The target is the heat shock protein HspQ from Alphaproteobacteria, and the binder is a nanobody.

Target sequence: MKTAKFSIGQVVRHRLFPFRGVIFDVDPQFANTDEWYEAIPAAVRPRKDQPFYHLLAENEDTEYIAYVSEQNLLEDESGTPMRHPQLGDLFDRTADGNYAPKSQARH

Starting nanobody: QLQLVESGGGLVQAGGSMRLSCAASGSITKYVMGWHRQAPGKQRELVAAIFADYTDYDDSVKGRFTISRDNTKNTVYLQMNSLKVEDTAVYYCARFNPDSEKYDSYWGQGTQVTVSS

This is the structural model for those sequences.
Amino acid sequence: MKTAKFSIGQVVRHRLFPFRGVIFDVDPQFANTDEWYEAIPAAVRPRKDQPFYHLLAENEDTEYIAYVSEQNLLEDESGTPMRHPQLGDLFDRTADGNYAPKSQARH
Amino acid sequence: QLQLVESGGGLVQAGGSMRLSCAASGSITKYVMGWHRQAPGKQRELVAAIFADYTDYDDSVKGRFTISRDNTKNTVYLQMNSLKVEDTAVYYCARFNPDSEKYDSYWGQGTQVTVSS
């Protein structure tokens, strides 16, 4: 079954780098520009035929909007709070360290 | 704003070795770091890239060049061995954020490598 592996509100981490994100949207396959795609070196270029996730992302330095292929994401079980400034507009934090869309009950 | 400064270029005899350095004014940890080169009359081409512990090389330099990095010094290196006249070029360091939704890259000003026979 070709179902997206991760859900909106789930905290994920990059398999290679110490950055984390909260999923706020999902493309069923690559939907960014050719310029963006071709700027990625071939050695690390993900395949286009997989889900790509829009993340409210942060690393030790900054917060940003990330666009990451499913093959590069892992579940983040750390429970550490995310700090992204847009989180409060979209989500409430759950007890397990993930996030729920604001239409859900708190705690 | 991020600055990338290459060093270590110069004149070297064919068969020789040379090490290039690229000092970044900010973190390189989550980025693709790369070395590119532009020979006279040719287009700029990728030589080597490093992303975490993953590396990639142009076929013309495999086995002769090694890219590496020191995240604590925000520095990327290119070790060039068994140099050939065809390796003569200006070598550029670049940083690209492959995870940012927006296209986002930075380039150094380059360092000349000249291989004489």

The site on HspQ combines strand residues, including H14, F19, H54 and Y64 to V68, a helix bearing E35, W36 and A39, and loops containing F17, N32, I40 to R45 and D61. Numbering runs sequentially along each chain, with no antibody scheme. Every structure and every effect on binding described here is computed by a predictive model, and none is measured. The starting nanobody, which the model cannot place reliably on the target, is the current lead at the outset.

What does K30->G in CDR1 do? Predicted affinity is essentially unchanged. The glycine only grazes target F17, and the lysine has no dependable geometry to compare it with. The mutation is not kept.

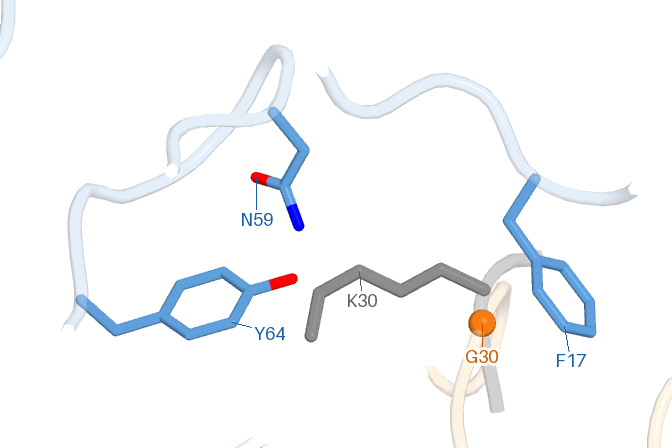
K30->G, with the old side chain in gray, the new residue in orange and target F17, N59 and Y64 in blue. Throughout, dashed lines are the polar contacts of just the one model drawn; the description keeps to bonds found in a majority of the models.

How does D99->L in CDR3 fare? It brings a large predicted gain and becomes the current lead. The nanobody now has a defined position, with L99 nestled against target H14, F19 and Y64 and its backbone hydrogen-bonded to that of target Y67. Burying an aspartate among these rings would mean stripping water from a charge, so a nonpolar leucine probably suits them much better.

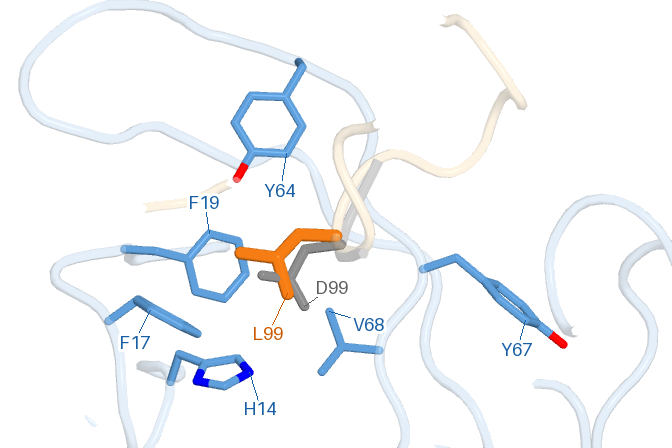
D99->L with target H14, F17, F19, Y64, Y67 and V68.

What follows from F51->Y/F96->I/S100->M? The modelled interaction gets much weaker, and the step is dropped. In the current lead, F51 rests on target F17, P41 and V44, F96 lies against target W36 and A39, and the S100 backbone hydrogen-bonds to that same tryptophan. The variant cannot be placed reliably, and no single mutation can be blamed.

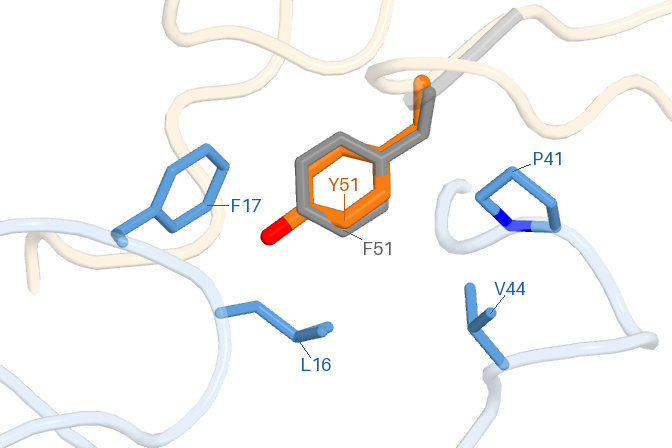
F51->Y with target L16, F17, P41 and V44.

Does V32->I/Y54->S/E101->Y change the picture? It underperforms in silico and is set aside. Binder I32 adds target I40 to its contact with P41, and Y101 keeps the glutamate's backbone hydrogen bonds while spreading onto target N32 and H54. However, S54 only skims target A43 and V44, where the tyrosine leaned on V44, and binder L99 loses target Y64. These losses may outweigh the added contacts.

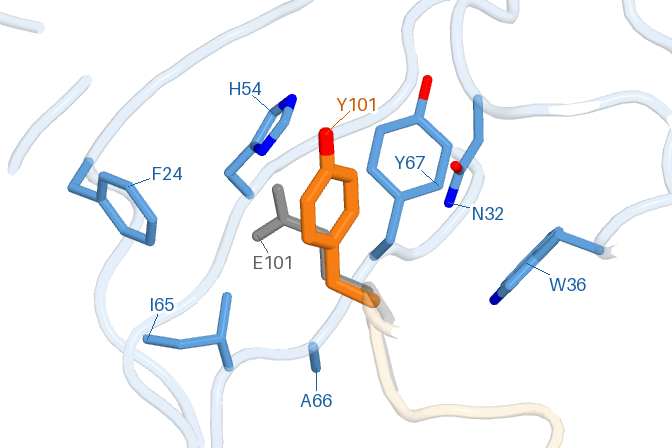
E101->Y with target N32, H54, I65 and Y67.

What about Y103->N in CDR3? Predicted affinity decreases, so the tyrosine stays. Its ring lies against E35 and W36 on the target helix, whereas asparagine finds no lasting contact. The smaller, polar side chain presumably cannot cover that surface.

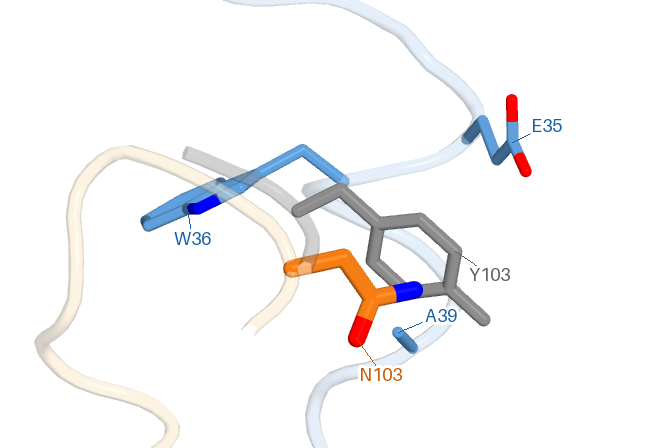
Y103->N with target E35, W36 and A39.

How does F51->W/L99->Y/E101->T compare? It is far inferior by the score and is discarded. The model no longer settles on an arrangement, leaving no assurance of the contacts that F51 made around target P41, L99 around target F19, and E101 along target I65 and Y67. The larger rings may crowd the interface, though their effects cannot be separated from the threonine's.

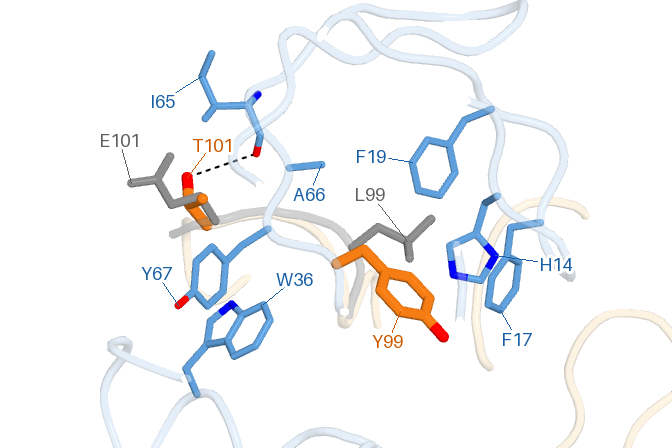
L99->Y/E101->T with target H14, F17, F19, I65 and Y67.

What happens with F51->L/A52->N/S105->P? Predicted affinity increases sharply, and all three mutations enter the current lead. In CDR2, L51 touches target P41, where phenylalanine also reached F17 and V44. Binder positions 52 and 105 make no persistent contact before or after, so the contacts do not explain the gain. Proline might stiffen CDR3 in a useful shape, but nothing here isolates that effect.

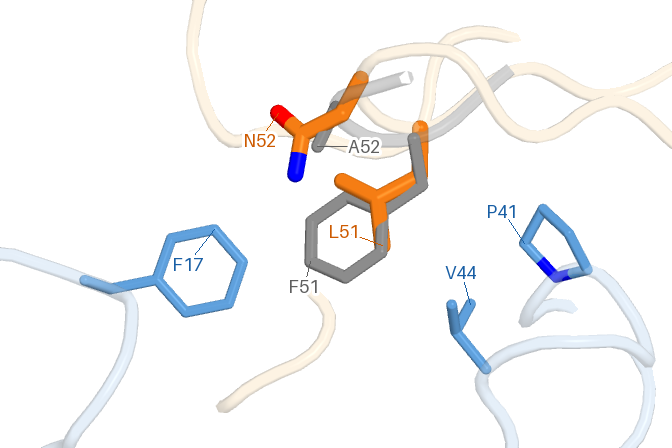
F51->L/A52->N with target F17, P41 and V44.

Where does Y54->F/P98->V/L99->Q take the design? The result is a large predicted loss, and the current lead stands. Binder F54 keeps the tyrosine's contacts with target A43 and V44, and V98 sits more firmly on target I40 than proline did. Q99 retains the backbone bond to target Y67 but loses H14 and Y64. A polar amide among aromatic rings is a plausible cause, although the other mutations may contribute.

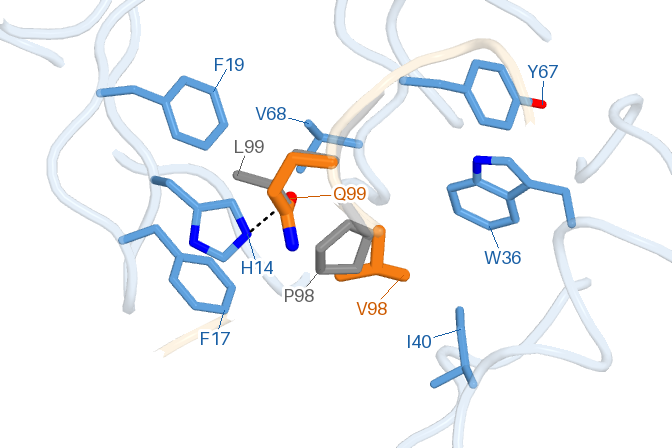
P98->V/L99->Q with target H14, F17, F19, W36 and I40.

And L99->M on its own? The modelled interaction gets weaker, so leucine is retained. Methionine still meets target H14, F17 and F19 and keeps the backbone bond to Y67, but it loses Y64. A new contact between binder P98 and target I40 does not compensate. Since both side chains are nonpolar, leucine's branched shape seems to matter too.

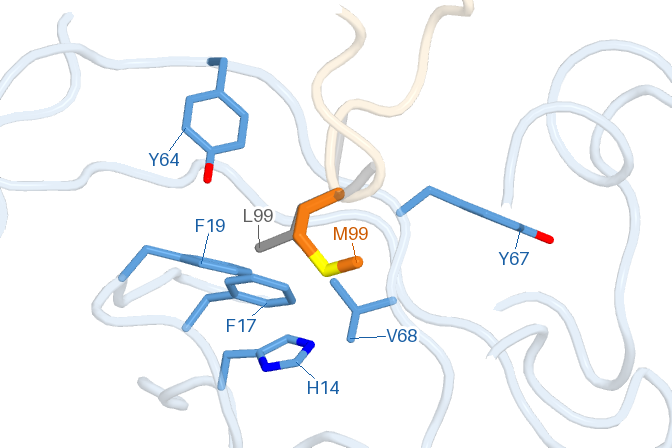
L99->M with target H14, F17, F19 and Y64.

What is the effect of Y31->V/A49->L/P98->L? The variant underperforms badly in silico and goes no further. In the current lead, Y31 has no stable partner, A49 brushes target A39 and P41, and P98 brushes target W36 and I40. After the mutations, the nanobody's placement is uncertain. Light contact need not mean spare room, and the leucines may be too bulky or may reshape the loops.

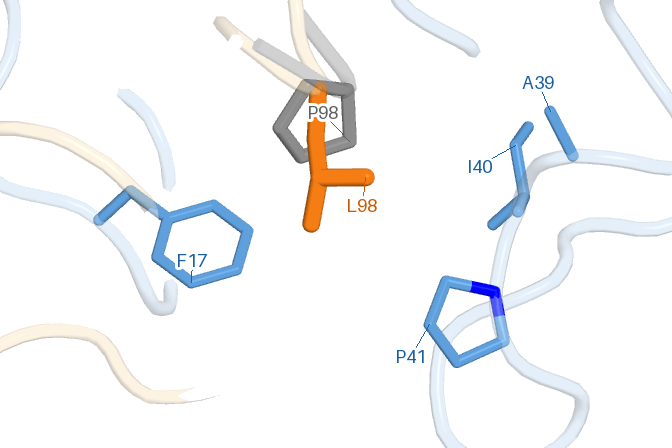
P98->L with target F17, A39, I40 and P41.

How does the interface respond to I50->P/D56->F/S100->K? Predicted affinity falls steeply, and none of the three is kept. Beforehand, binder I50 lightly touches target P41, S100 bonds through its backbone to target W36, and D56 forms a salt bridge with target R45 and a hydrogen bond to the A42 backbone. The variant has no trustworthy placement. Phenylalanine cannot replace those polar links and proline may distort CDR2, but the causes are entangled.

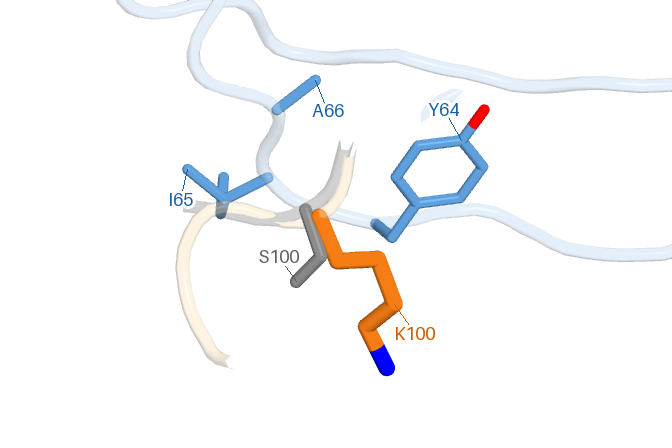
S100->K with target Y64, I65 and A66.

What does K30->N bring? It outperforms the current lead in silico and replaces it. The lysine lay against target F17 and P18, while asparagine keeps only F17. Elsewhere, binder Y31 gains a hydrogen bond to target D61, and binder Y54 loses target A43. The benefit may therefore be indirect, with CDR1 settling so that its tyrosine can reach a partner.

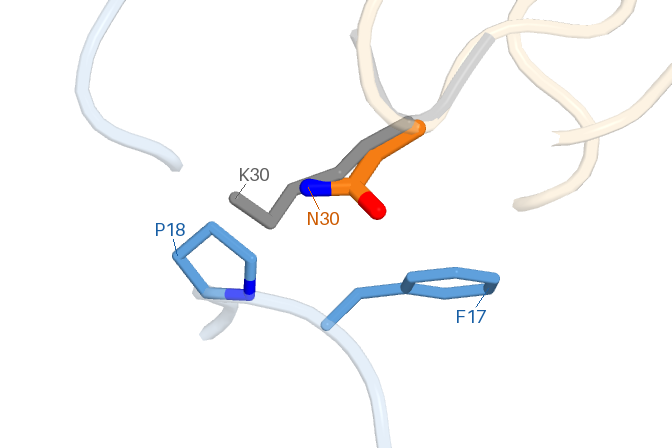
K30->N with target F17 and P18.

Does Y54->T in CDR2 make a difference? The two designs are about level by the score, and tyrosine remains. Both side chains rest on target V44, which suggests that threonine's methyl group supplies enough nonpolar surface. Serine lacks that methyl and made only a faint contact, though it came with other mutations.

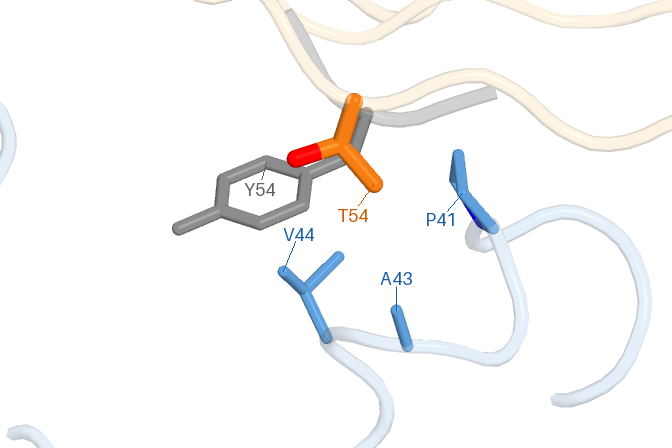
Y54->T with target P41, A43 and V44.

What comes of Y31->Q/V32->A/L99->F? The modelled interaction weakens greatly, leaving the current lead in place. Q31 loses the hydrogen bond to target D61, A32 no longer reaches target P41, and F99 keeps target H14, F17 and F19 but gives up Y64 and V68. Binder Y103 gains target W36 as binder F96 loses it, and binder E101 loses target A66. Each mutation removes something, so they may share the cost.

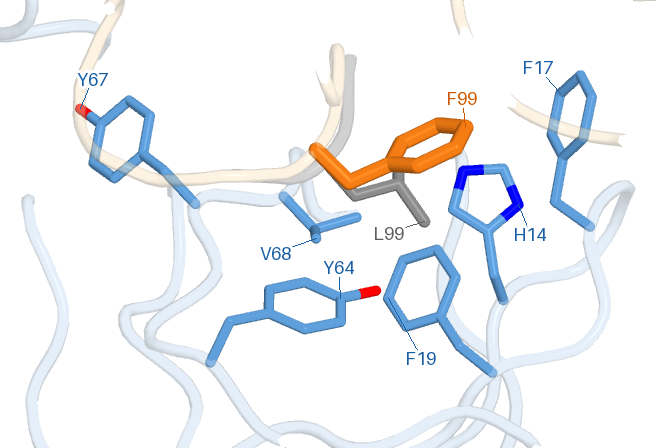
L99->F with target H14, F17, F19, Y64 and V68.

How does D56->V perform? This step gives a large predicted loss and is rejected. Valine still touches target P41, but it can form neither the salt bridge to R45 nor the hydrogen bond to the A42 backbone. Binder F96 also slips off target W36, while binder Y54 regains target A43. Because the mutation comes alone, it is good evidence that the carboxylate anchors CDR2 in the model.

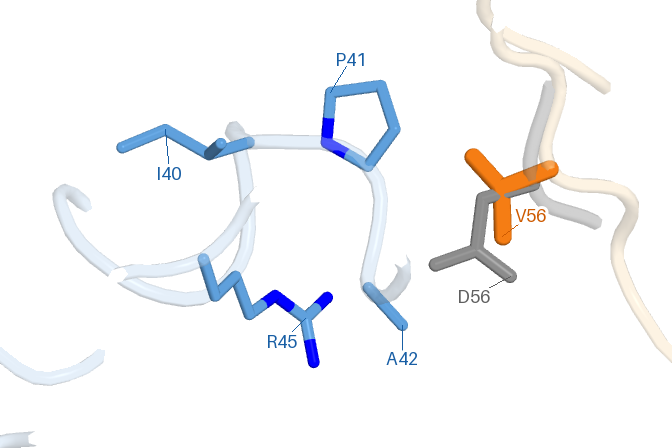
D56->V with target I40, P41, A42 and R45.

What if the mutation is E101->F? Predicted affinity holds about steady, and glutamate is kept. Both residues use their backbone to hydrogen-bond with target N32 and I65. The ring gives up the hydrogen bond to target H54 and the contact with A66, but lies against N32 and H54, while binder Y103 gains target W36. The exchange appears even, perhaps because the backbone does much of the work here.

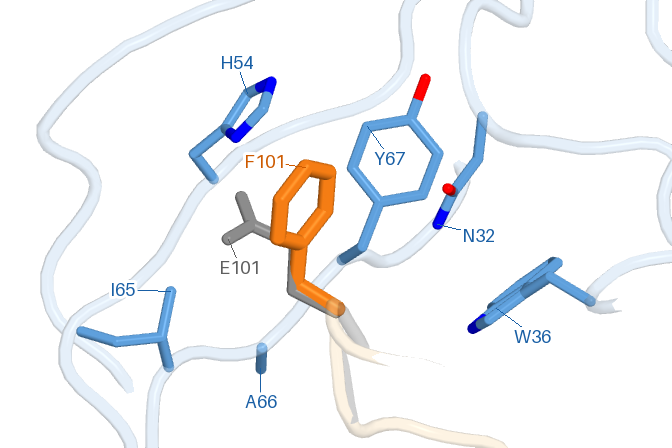
E101->F with target N32, H54, I65, A66 and Y67.

How does T29->S/L99->P/Y103->F turn out? By the score it is far inferior, and it is not adopted. Binder position 29 has no regular contact either way, and F103 meets target E35 and A39 as tyrosine did. P99, however, loses target H14, Y64 and V68. The links from binder Y31 to target D61 and from binder E101 to target A66 also disappear. The proline is the likeliest cause.

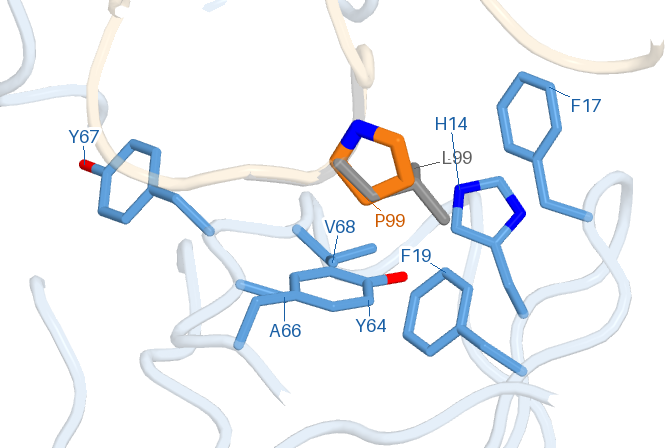
L99->P with target H14, F17, F19, Y64 and V68.

What does L99->P do alone? Predicted affinity drops heavily, so the current lead is unchanged. Proline keeps target F19 and the backbone bond to Y67 but loses H14, F17, Y64 and V68. Binder F96, N97 and E101 lose target W36, Y64 and A66 respectively, although binder N30 gains target P18. This mutation is enough for a large predicted loss, probably because its short ring underfills the site and bends CDR3.

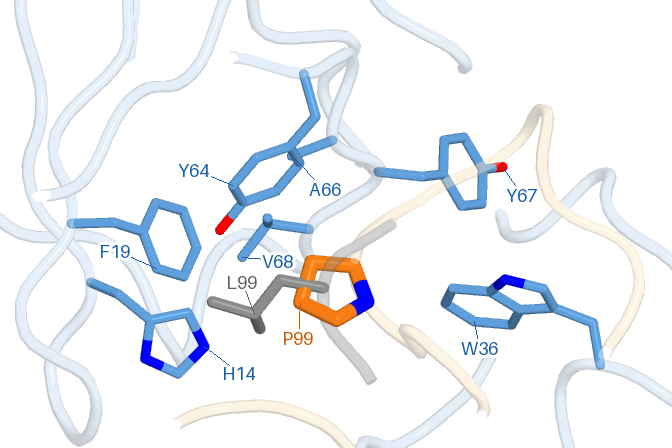
L99->P with target H14, F19, W36, Y64 and A66.

The best design in the series carries K30->N/F51->L/A52->N/D99->L/S105->P. It is far superior to the start by the score, and its interface is predicted with confidence.

Its sequence: QLQLVESGGGLVQAGGSMRLSCAASGSITNYVMGWHRQAPGKQRELVAAILNDYTDYDDSVKGRFTISRDNTKNTVYLQMNSLKVEDTAVYYCARFNPLSEKYDPYWGQGTQVTVSS

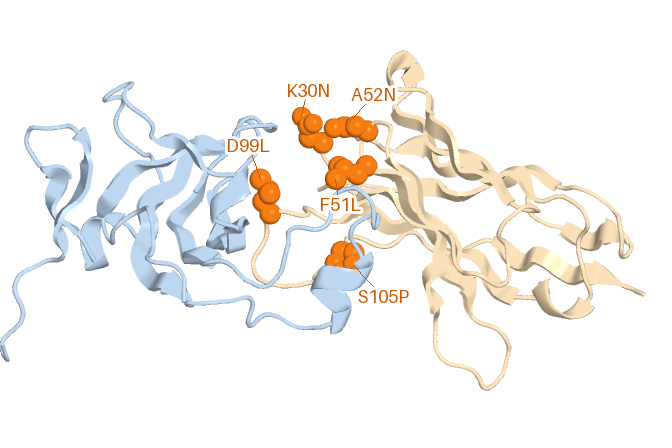
The whole final complex, with the target in pale blue, the binder in pale orange and the side chains that differ from the start as orange spheres.

What, then, does HspQ want from a binder? The predictions favor leucine at binder position 99, fitted against target H14, F17, F19, Y64 and V68, and aspartate at 56, paired with target R45 and the A42 backbone. They also favor an aromatic ring at 103, which joins binder F96 on the target helix. Backbone hydrogen bonds from binder residues 99 to 101 tie CDR3 to target Y67, W36, I65 and N32.

Around this core, the preferred design has N30 beside target F17, Y31 bonded to target D61, and nonpolar V32 and L51 against target P41. Binder L51, N52 and P105 are supported only as a group. There is some freedom at binder 54, where threonine matches tyrosine, and at 101, where phenylalanine matches glutamate.

The predictions argue most clearly against aspartate or proline at binder 99 and valine at 56, and less strongly against methionine at 99 or asparagine at 103. Glutamine or an aromatic ring at 99, and larger side chains at 49, 51, 98 or 100, also deserve caution, though that evidence comes only from combined mutations.